# Fitting a minibinder to bacterial cytochrome c

How does a small helical protein grip a surface that is partly oily and partly polar? This site on a bacterial class I cytochrome c combines a stretch of helix with loops, mixing hydrophobic side chains with amides and exposed backbone. Covering the oily parts is generally favorable, but burying a polar group costs energy unless a new partner replaces the water around it.

Target sequence: MVKDPNRDPLPANQELADQIKLGYQIMVDTPGQAGHYAGNGLSCTNCHLNAGQKDKALPLTGIAADFPQYSAREGRLITLEDRIRGCFLRSENGTAPPYDSKELLAVAAYITWISYGQPVGETPPWAHQNRIAKENLLPPEKLNPDQGKQLFNQQCVACHGPDGQGLQLGQVKPGPLWGPESWNDGAGLARVETLAGFIRYAMPLNAPGSLTDEQAQQIAAFIDSQPRPHFERQASDAC

Starting binder, 72 residues: SSDDEDDAGVSPEEIEEAREKLIALAREVLANSTNPNYRWAARLLKQAAQQGEYTYREMKRYSKYLEFMLSQ

The predicted pose of the binder on its target:
Amino acid sequence: MVKDPNRDPLPANQELADQIKLGYQIMVDTPGQAGHYAGNGLSCTNCHLNAGQKDKALPLTGIAADFPQYSAREGRLITLEDRIRGCFLRSENGTAPPYDSKELLAVAAYITWISYGQPVGETPPWAHQNRIAKENLLPPEKLNPDQGKQLFNQQCVACHGPDGQGLQLGQVKPGPLWGPESWNDGAGLARVETLAGFIRYAMPLNAPGSLTDEQAQQIAAFIDSQPRPHFERQASDAC
Amino acid sequence: SSDDEDDAGVSPEEIEEAREKLIALAREVLANSTNPNYRWAARLLKQAAQQGEYTYREMKRYSKYLEFMLSQ
């Protein structure tokens, strides 16, 4: 069931209820609500569709119960707040909100609220369902960005434009897929396999799941071959 | 704040001309394209333009996108 903090019951504590509402607003309008931390025009919901509640579209439902968790990227256990900060650094090409910031606490409160009823210590059954099966992954020499461009022109350009920058189409707000206003090369979607999984199961928005495993990978190869900001690893992160 | 800057220095006549061009291109896509994604986007672009929802720069950019779709 898709939860909406403007319709569905909130905790009796008013400050917590207000934080959940703010977290939702940040999810759907990150530049407008958390703009001094966002480095581009993307919102969290551009990738975590339906404010993180869309099945097979990088869902966030239930994930609060699965933290802390080991992160291979970080080489350590991370909290939910660590993961959110990472998304600001990479997908938003921005700066990480401080651990005590209102914005970080609000997003964490929202994600916790949509995780209600998920058993602690159990990975949600829908987690990672937007991955292409390993046996269907193309080796790198079989990726063909020119074929990906042809597929992009047929399947994606109507919403994303031939320059990948996106159109405002009523309630649909696609963000830039490459260029200075998109995610940086440290983001998960900068990896072809990760982007292909999202495309395979969540795109096109009007016909999700209509692309084959190969088509999704070729489109991802095209998109990830385009220029994007460079992610600068900070020396303090090593400590 | 960017909506006002997008229209800076553009006359009302230029804005209306851009709106009319965008709507006409969207109608061409709806009349000539069999691509369901193009038709879906053209329908929404036309509706939003008719309702005054786009800035001048958006209408110019989206007209180029519709021209691209027609070339396919």

The binder faces the site mainly with helices 3 and 4, meeting target residues from N153 to L169, along with N206. Each round mutates the incumbent, the best design so far. All structures here, and all gains, losses and ties, are computed rather than measured.

## Round 1: Y54I + Y65L

Q: Binder loop residue Y54 rests against target Q168 and hydrogen-bonds to its backbone. Y65, in helix 4, covers target G161, P162, D163 and L167 and hydrogen-bonds to D163. What happens when both become aliphatic?

A: The pair is predicted to bind worse. I54 loses touch with the target, L65 keeps only P162 and L167, and contacts along helix 3 shift. Lost hydrogen bonds and reduced coverage are plausible causes, though the mutations cannot be judged separately.

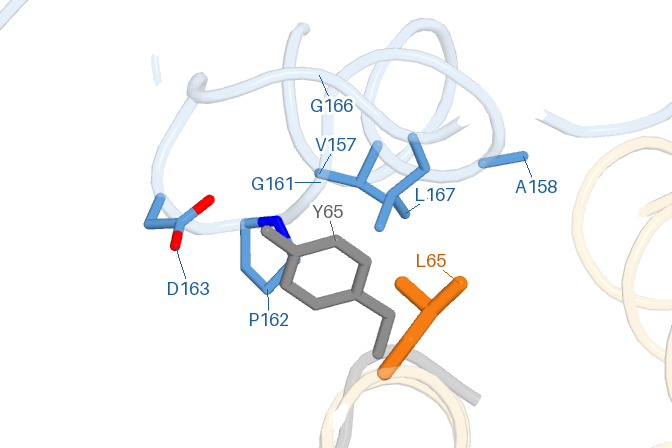
Y65L, with the old side chain gray, the new one orange, and target residues including P162, D163 and L167 blue. Throughout, dashed lines are the polar contacts of just the one model drawn; the description keeps to bonds found in a majority of the models.

## Round 2: L44R + Y65F

Q: Binder L44, in helix 3, touches target L169, while Y65 offers its hydroxyl to target D163. What if the leucine becomes arginine and the hydroxyl goes?

A: This design is predicted to bind worse than the incumbent. R44 still meets L169, and F65 keeps the ring's contacts without the hydrogen bond, while binder R61 gains a salt bridge to D163. The cost may lie in the missing hydroxyl, in placing a charge beside a leucine, or in both.

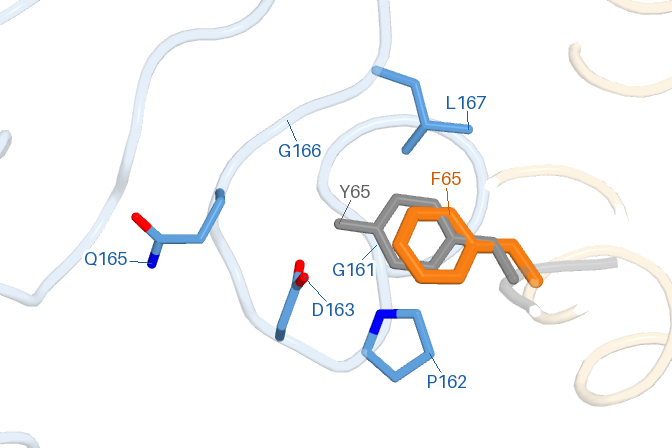
Y65F beside target G161, P162, D163 and L167.

## Round 3: W40F + Y54T

Q: Binder W40, in helix 3, lies against target C159 and L169, and Y54 holds target Q168. How do smaller side chains fare at both positions?

A: They are predicted to bind far worse. The binder can no longer be placed reliably on the target, so there are no contacts to explain the loss or divide the blame.

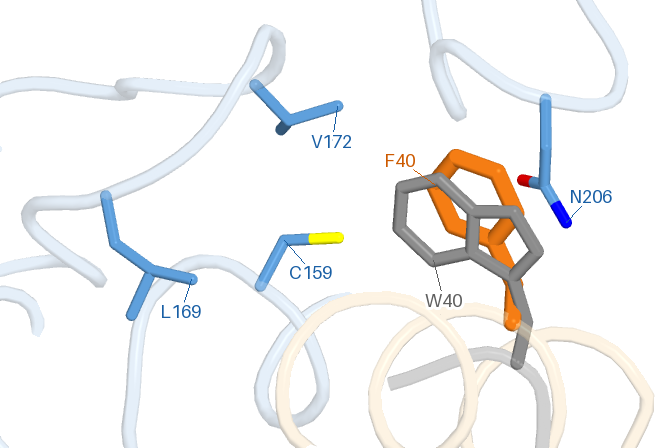
W40F with target C159, L169, V172 and N206.

## Round 4: P12A

Q: Binder P12, in helix 2, has no lasting contact with the target. Does exchanging its rigid ring for alanine matter?

A: Predicted binding is about the same. A12 also stays off the target, which probably explains the tie.

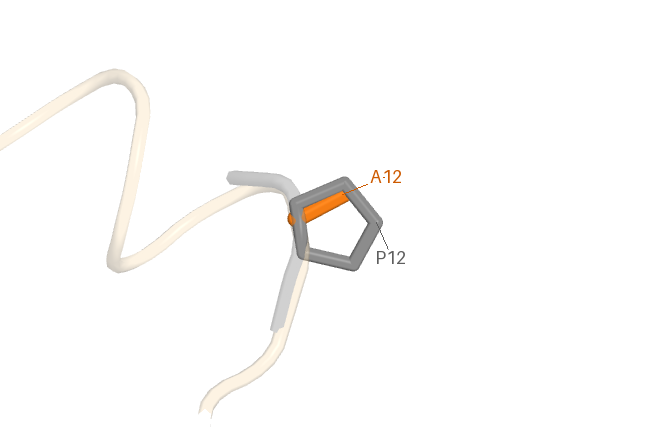
P12A, with no target residue near enough to draw.

## Round 5: Y65W

Q: Binder Y65 spans target G161 to D163 and L167, with a hydrogen bond to D163. What does tryptophan do in its place?

A: The mutant is predicted to bind far worse, and its position on the target becomes uncertain. A reasonable inference is that the wider indole, which also lacks the hydroxyl, cannot reproduce tyrosine's fit against this loop.

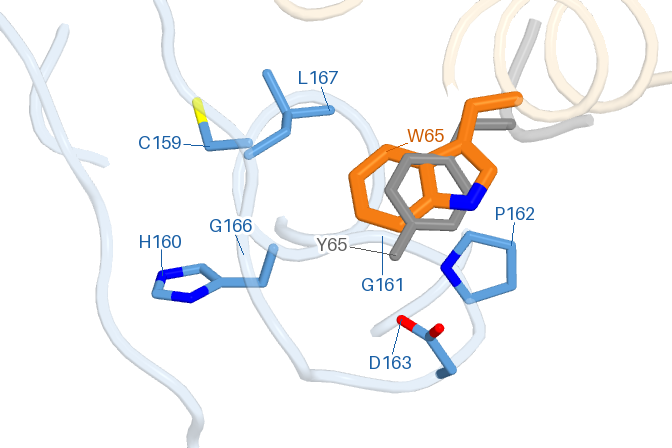
Y65W near target G161, P162, D163 and L167.

## Round 6: A41S

Q: Binder A41, in helix 3, sits against target A158. What follows from adding a hydroxyl to this small side chain?

A: The design is predicted to bind better, and A41S enters the incumbent. S41 keeps the contact with A158 and adds a hydrogen bond to its backbone. Serine seems to supply a polar partner while needing little more room than alanine.

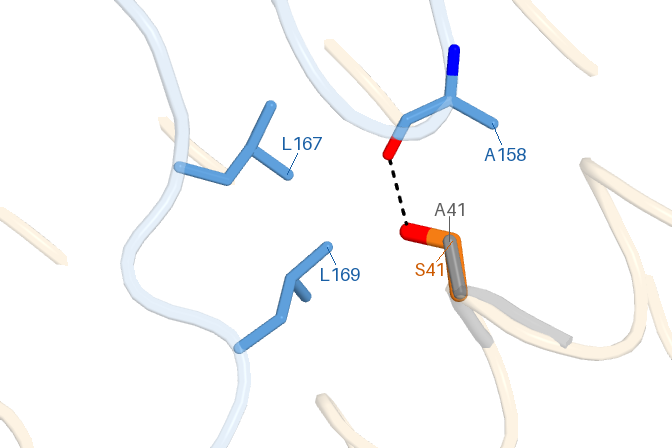
A41S with target A158, L167 and L169.

## Round 7: Y54W

Q: In the incumbent, binder Y54 hydrogen-bonds to the backbone of target Q168. How does tryptophan, another aromatic donor, compare?

A: It is predicted to bind far worse. W54 only grazes Q168, and the hydrogen bond is gone. An indole presents its donor at a different distance and angle from a phenol, so this position probably depends on tyrosine's geometry.

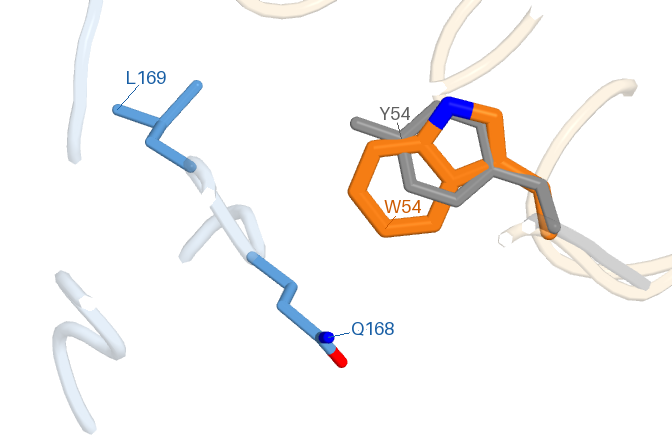
Y54W beside target Q168 and L169.

## Round 8: L45Y

Q: Binder L45, in helix 3, nestles against target L167 and L169. What happens with a longer, polar-tipped tyrosine?

A: L45Y is predicted to bind far worse. Y45 keeps L167 and hydrogen-bonds to the backbone of target A158, but both it and binder W40 lose L169. New contacts elsewhere, with target Q155 and N206, do not rescue it. Extra hydrogen bonds apparently cannot repay the disturbed hydrophobic packing.

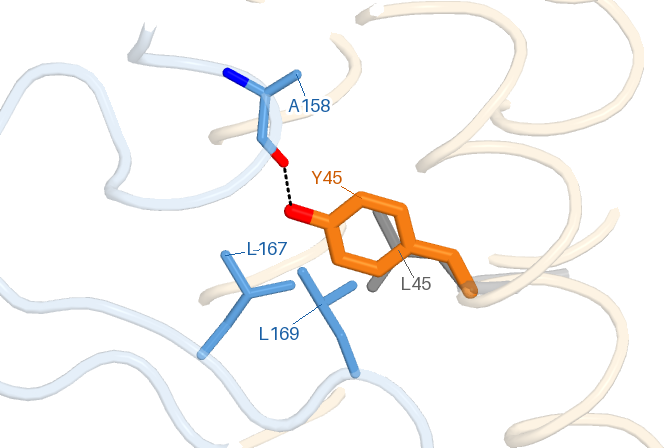
L45Y among target A158, L167 and L169.

## Round 9: L44M

Q: Binder L44 leans on target L169. What changes with unbranched, flexible methionine?

A: The mutant is predicted to bind about as well, so the incumbent stays. M44 still reaches L169, although binder W40 slips off target C159. A hydrophobic chain of similar size appears to do the same job.

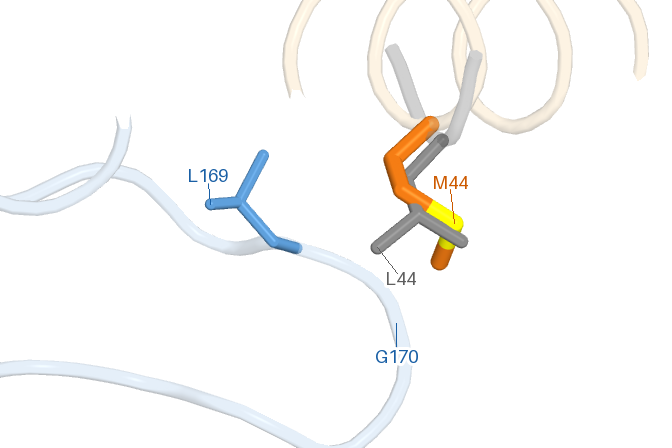
L44M next to target L169 and G170.

## Round 10: W40A

Q: Binder W40 lays its large ring against target C159 and L169. What is the effect of trimming it to a methyl group?

A: Predicted binding hardly changes, and the incumbent keeps W40. A40 makes no persistent target contact, so the ring seems to contribute little on balance. A contact seen in a structure need not be an important one. This also casts suspicion on Y54T in round 3, without proving it responsible.

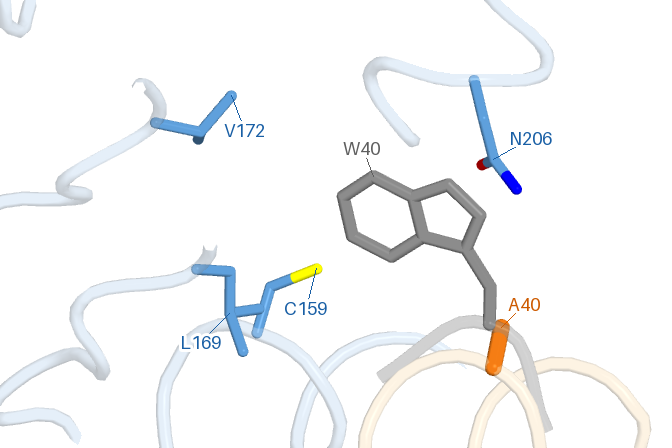
W40A with target C159, L169, V172 and N206.

## Round 11: N37L + E58Q

Q: Binder N37, in helix 3, hydrogen-bonds to target N206, while E58, in helix 4, has no regular target partner. What if the first turns hydrophobic and the second loses its charge?

A: Together they are predicted to bind better, and both join A41S in the incumbent. L37 gives up the hydrogen bond and settles against target Q155, while Q58 just brushes target Q168. Leucine may benefit from covering the methylene groups of Q155, or removing the charge may help; neither mutation is tested alone.

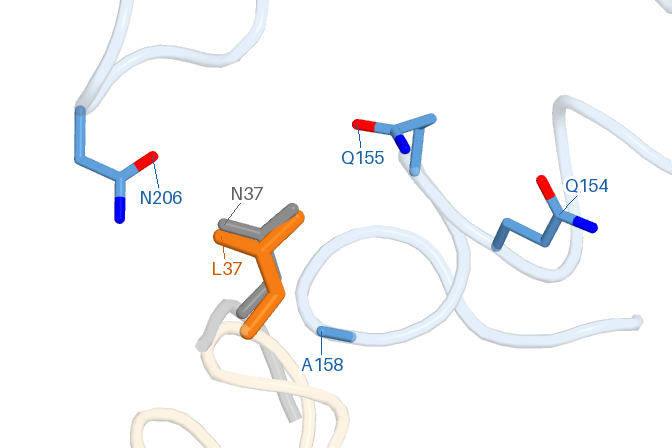
N37L with target Q154, Q155, A158 and N206.

## Round 12: L44F + Y62F

Q: Binder L44 contacts target L169. Y62, in helix 4, lies on target L167 and hydrogen-bonds to the backbone of Q168. How does phenylalanine serve at both?

A: The result is predicted to bind far worse. F44 and F62 keep their respective leucine contacts, but the hydrogen bond from position 62 disappears. That makes the hydroxyl a likely contributor, although a rigid ring at 44 could carry its own cost.

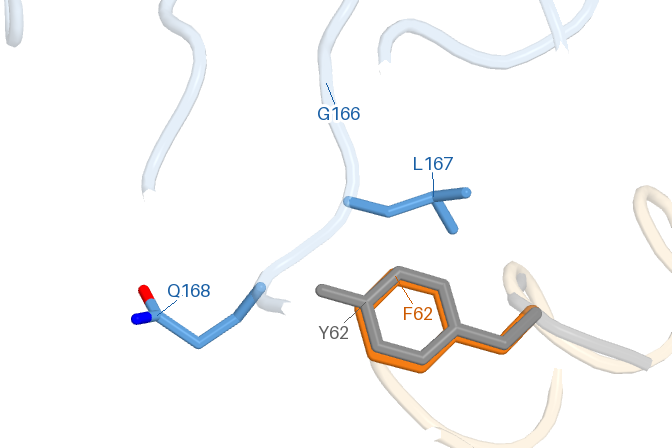
Y62F beside target G166, L167 and Q168.

## Round 13: S41V

Q: Binder S41 touches target A158 and hydrogen-bonds to its backbone. What does branched, nonpolar valine do here?

A: With valine, the design is predicted to bind far worse. V41 touches target A158 and L169 but cannot make the side-chain hydrogen bond, and binder W40 loses L169. The missing bond, added bulk and valine's modest helix preference may all contribute.

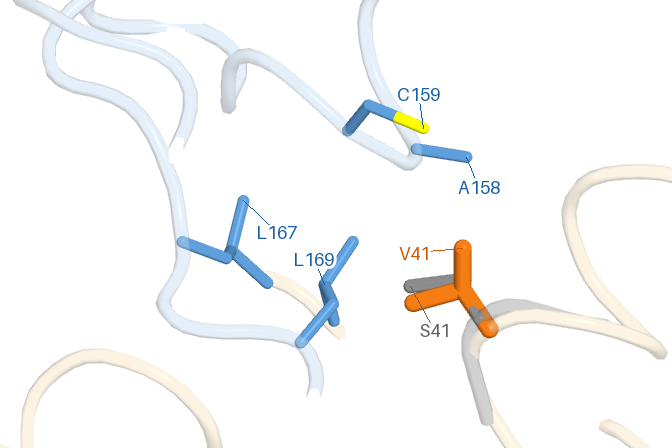
S41V among target A158, C159, L167 and L169.

## Round 14: R61K

Q: Binder R61, in helix 4, hydrogen-bonds to the backbone of target G166. What happens if lysine carries the positive charge instead?

A: The two designs are predicted to bind about equally, and R61 stays. K61 only skims target D163, Q165 and G166, suggesting that arginine's hydrogen bond is dispensable, at least while the charge remains.

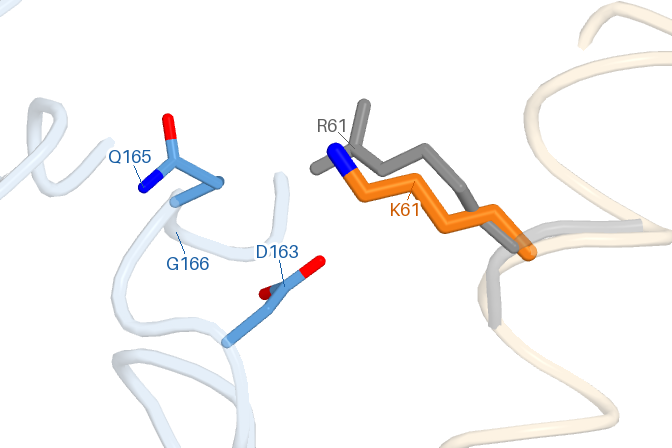
R61K near target D163, Q165 and G166.

## Round 15: N32E

Q: Binder N32, in helix 2, does not consistently touch the target. Does a negative charge there make a difference?

A: No clear change in binding is predicted, and the incumbent stands. E32 finds no stable target partner either, so its charge is probably too remote to matter.

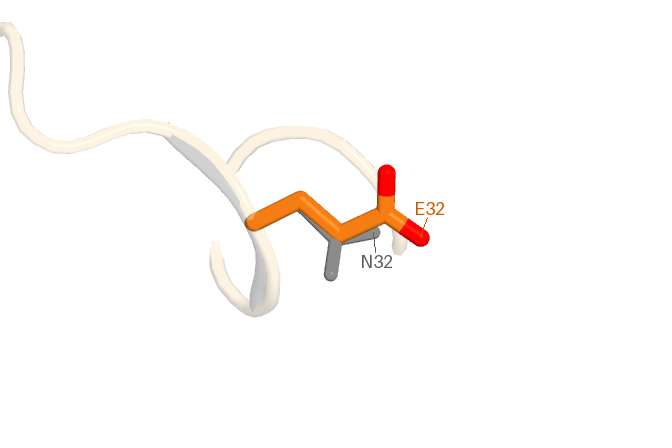
N32E, with no target residue close enough to appear.

## Round 16: Y54H + R61K

Q: Binder Y54 and R61 hydrogen-bond to the target backbone at Q168 and G166, respectively. How do histidine and lysine fare together?

A: This combination is predicted to bind worse. H54 keeps a bond to Q168, K61 forms a salt bridge with target D163, and binder W40 trades target L169 for V172 and N206. Since R61K alone is neutral, histidine is the likelier cause. Its shorter reach may preserve the bond only by shifting the interface.

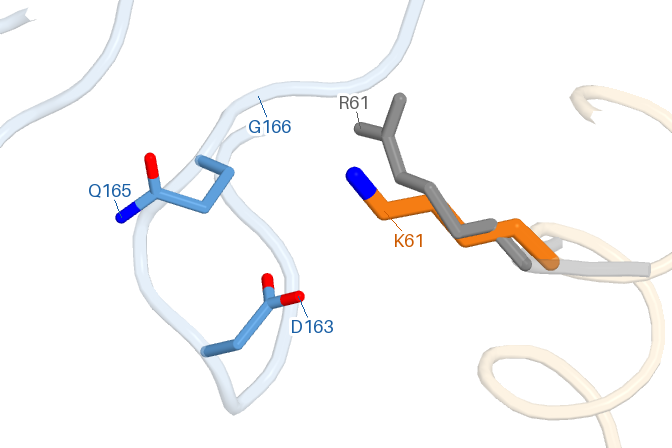
R61K with target D163, Q165 and G166.

## Round 17: R61N + F68I

Q: Binder R61 reaches the backbone of target G166, and F68, also in helix 4, covers target N153, V157 and P162. What comes of shortening both?

A: The double mutant is predicted to bind far worse. N61 falls out of contact, and I68 retains only P162. Uncovering N153 and V157 is a plausible cause, but asparagine also removes the charge that lysine preserves, so F68I cannot take all the blame.

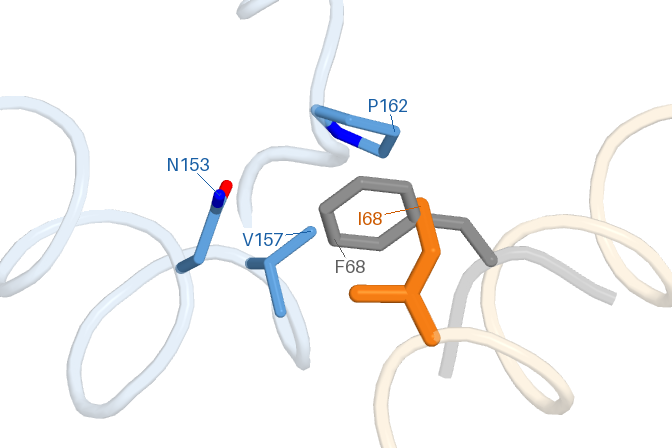
F68I beside target N153, V157 and P162.

## Round 18: I23V + T55S

Q: Neither binder I23, in helix 2, nor T55, in a loop, has a lasting target contact. What if each loses a carbon?

A: The pair is predicted to bind much like the incumbent and is not kept. V23 and S55 remain outside the interface, and the fold presumably absorbs these small changes.

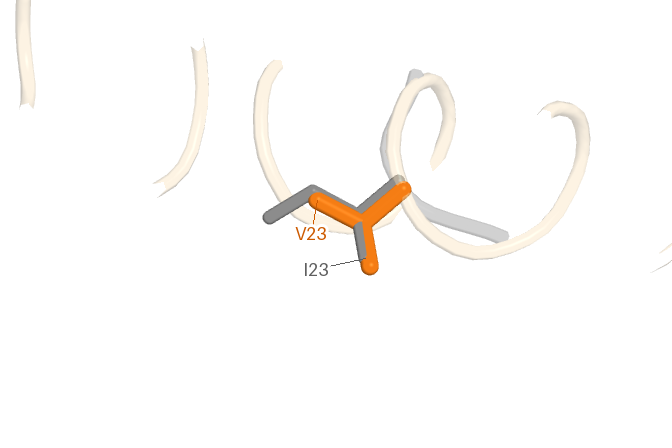
I23V, with no target residue within drawing range.

## The final design: N37L + A41S + E58Q

The best design overall carries the mutations from rounds 6 and 11. It is predicted to bind better than the start, and its interface is modelled with confidence.

Final sequence: SSDDEDDAGVSPEEIEEAREKLIALAREVLANSTNPLYRWSARLLKQAAQQGEYTYRQMKRYSKYLEFMLSQ

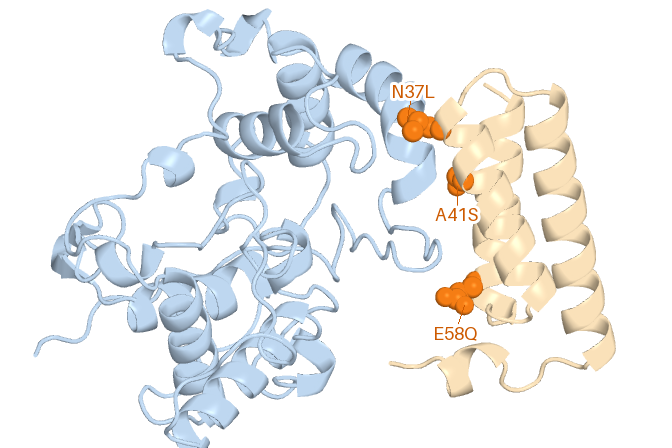
The final complex, with the target pale blue, the binder pale orange and the side chains changed by N37L + A41S + E58Q as orange spheres.

## What this target wants from a binder

The predictions favor hydrogen bonds to the target's backbone, arranged around hydrophobic contact with its L167 and L169. On binder helix 3, that means a small serine at 41 bonding to target A158, leucine at 45 against both target leucines, and leucine or methionine at 44. Leucine at 37 and glutamine at 58 are favored as a pair.

In the binder's loop and helix 4, the predictions favor tyrosines at 54 and 62 for the backbone of target Q168, tyrosine at 65 for the loop around target D163, and phenylalanine at 68 over target V157 and P162. The evidence for 62 and 68 comes only from paired mutations. The binder tolerates alanine at 40, lysine at 61 and the tested changes at 12, 23, 32 and 55.

The computed results argue against tryptophan at 54 or 65, tyrosine at 45 and valine at 41, and they suggest caution in removing interface tyrosine hydroxyls. A new hydrogen bond looks most useful here when it leaves the surrounding packing in place.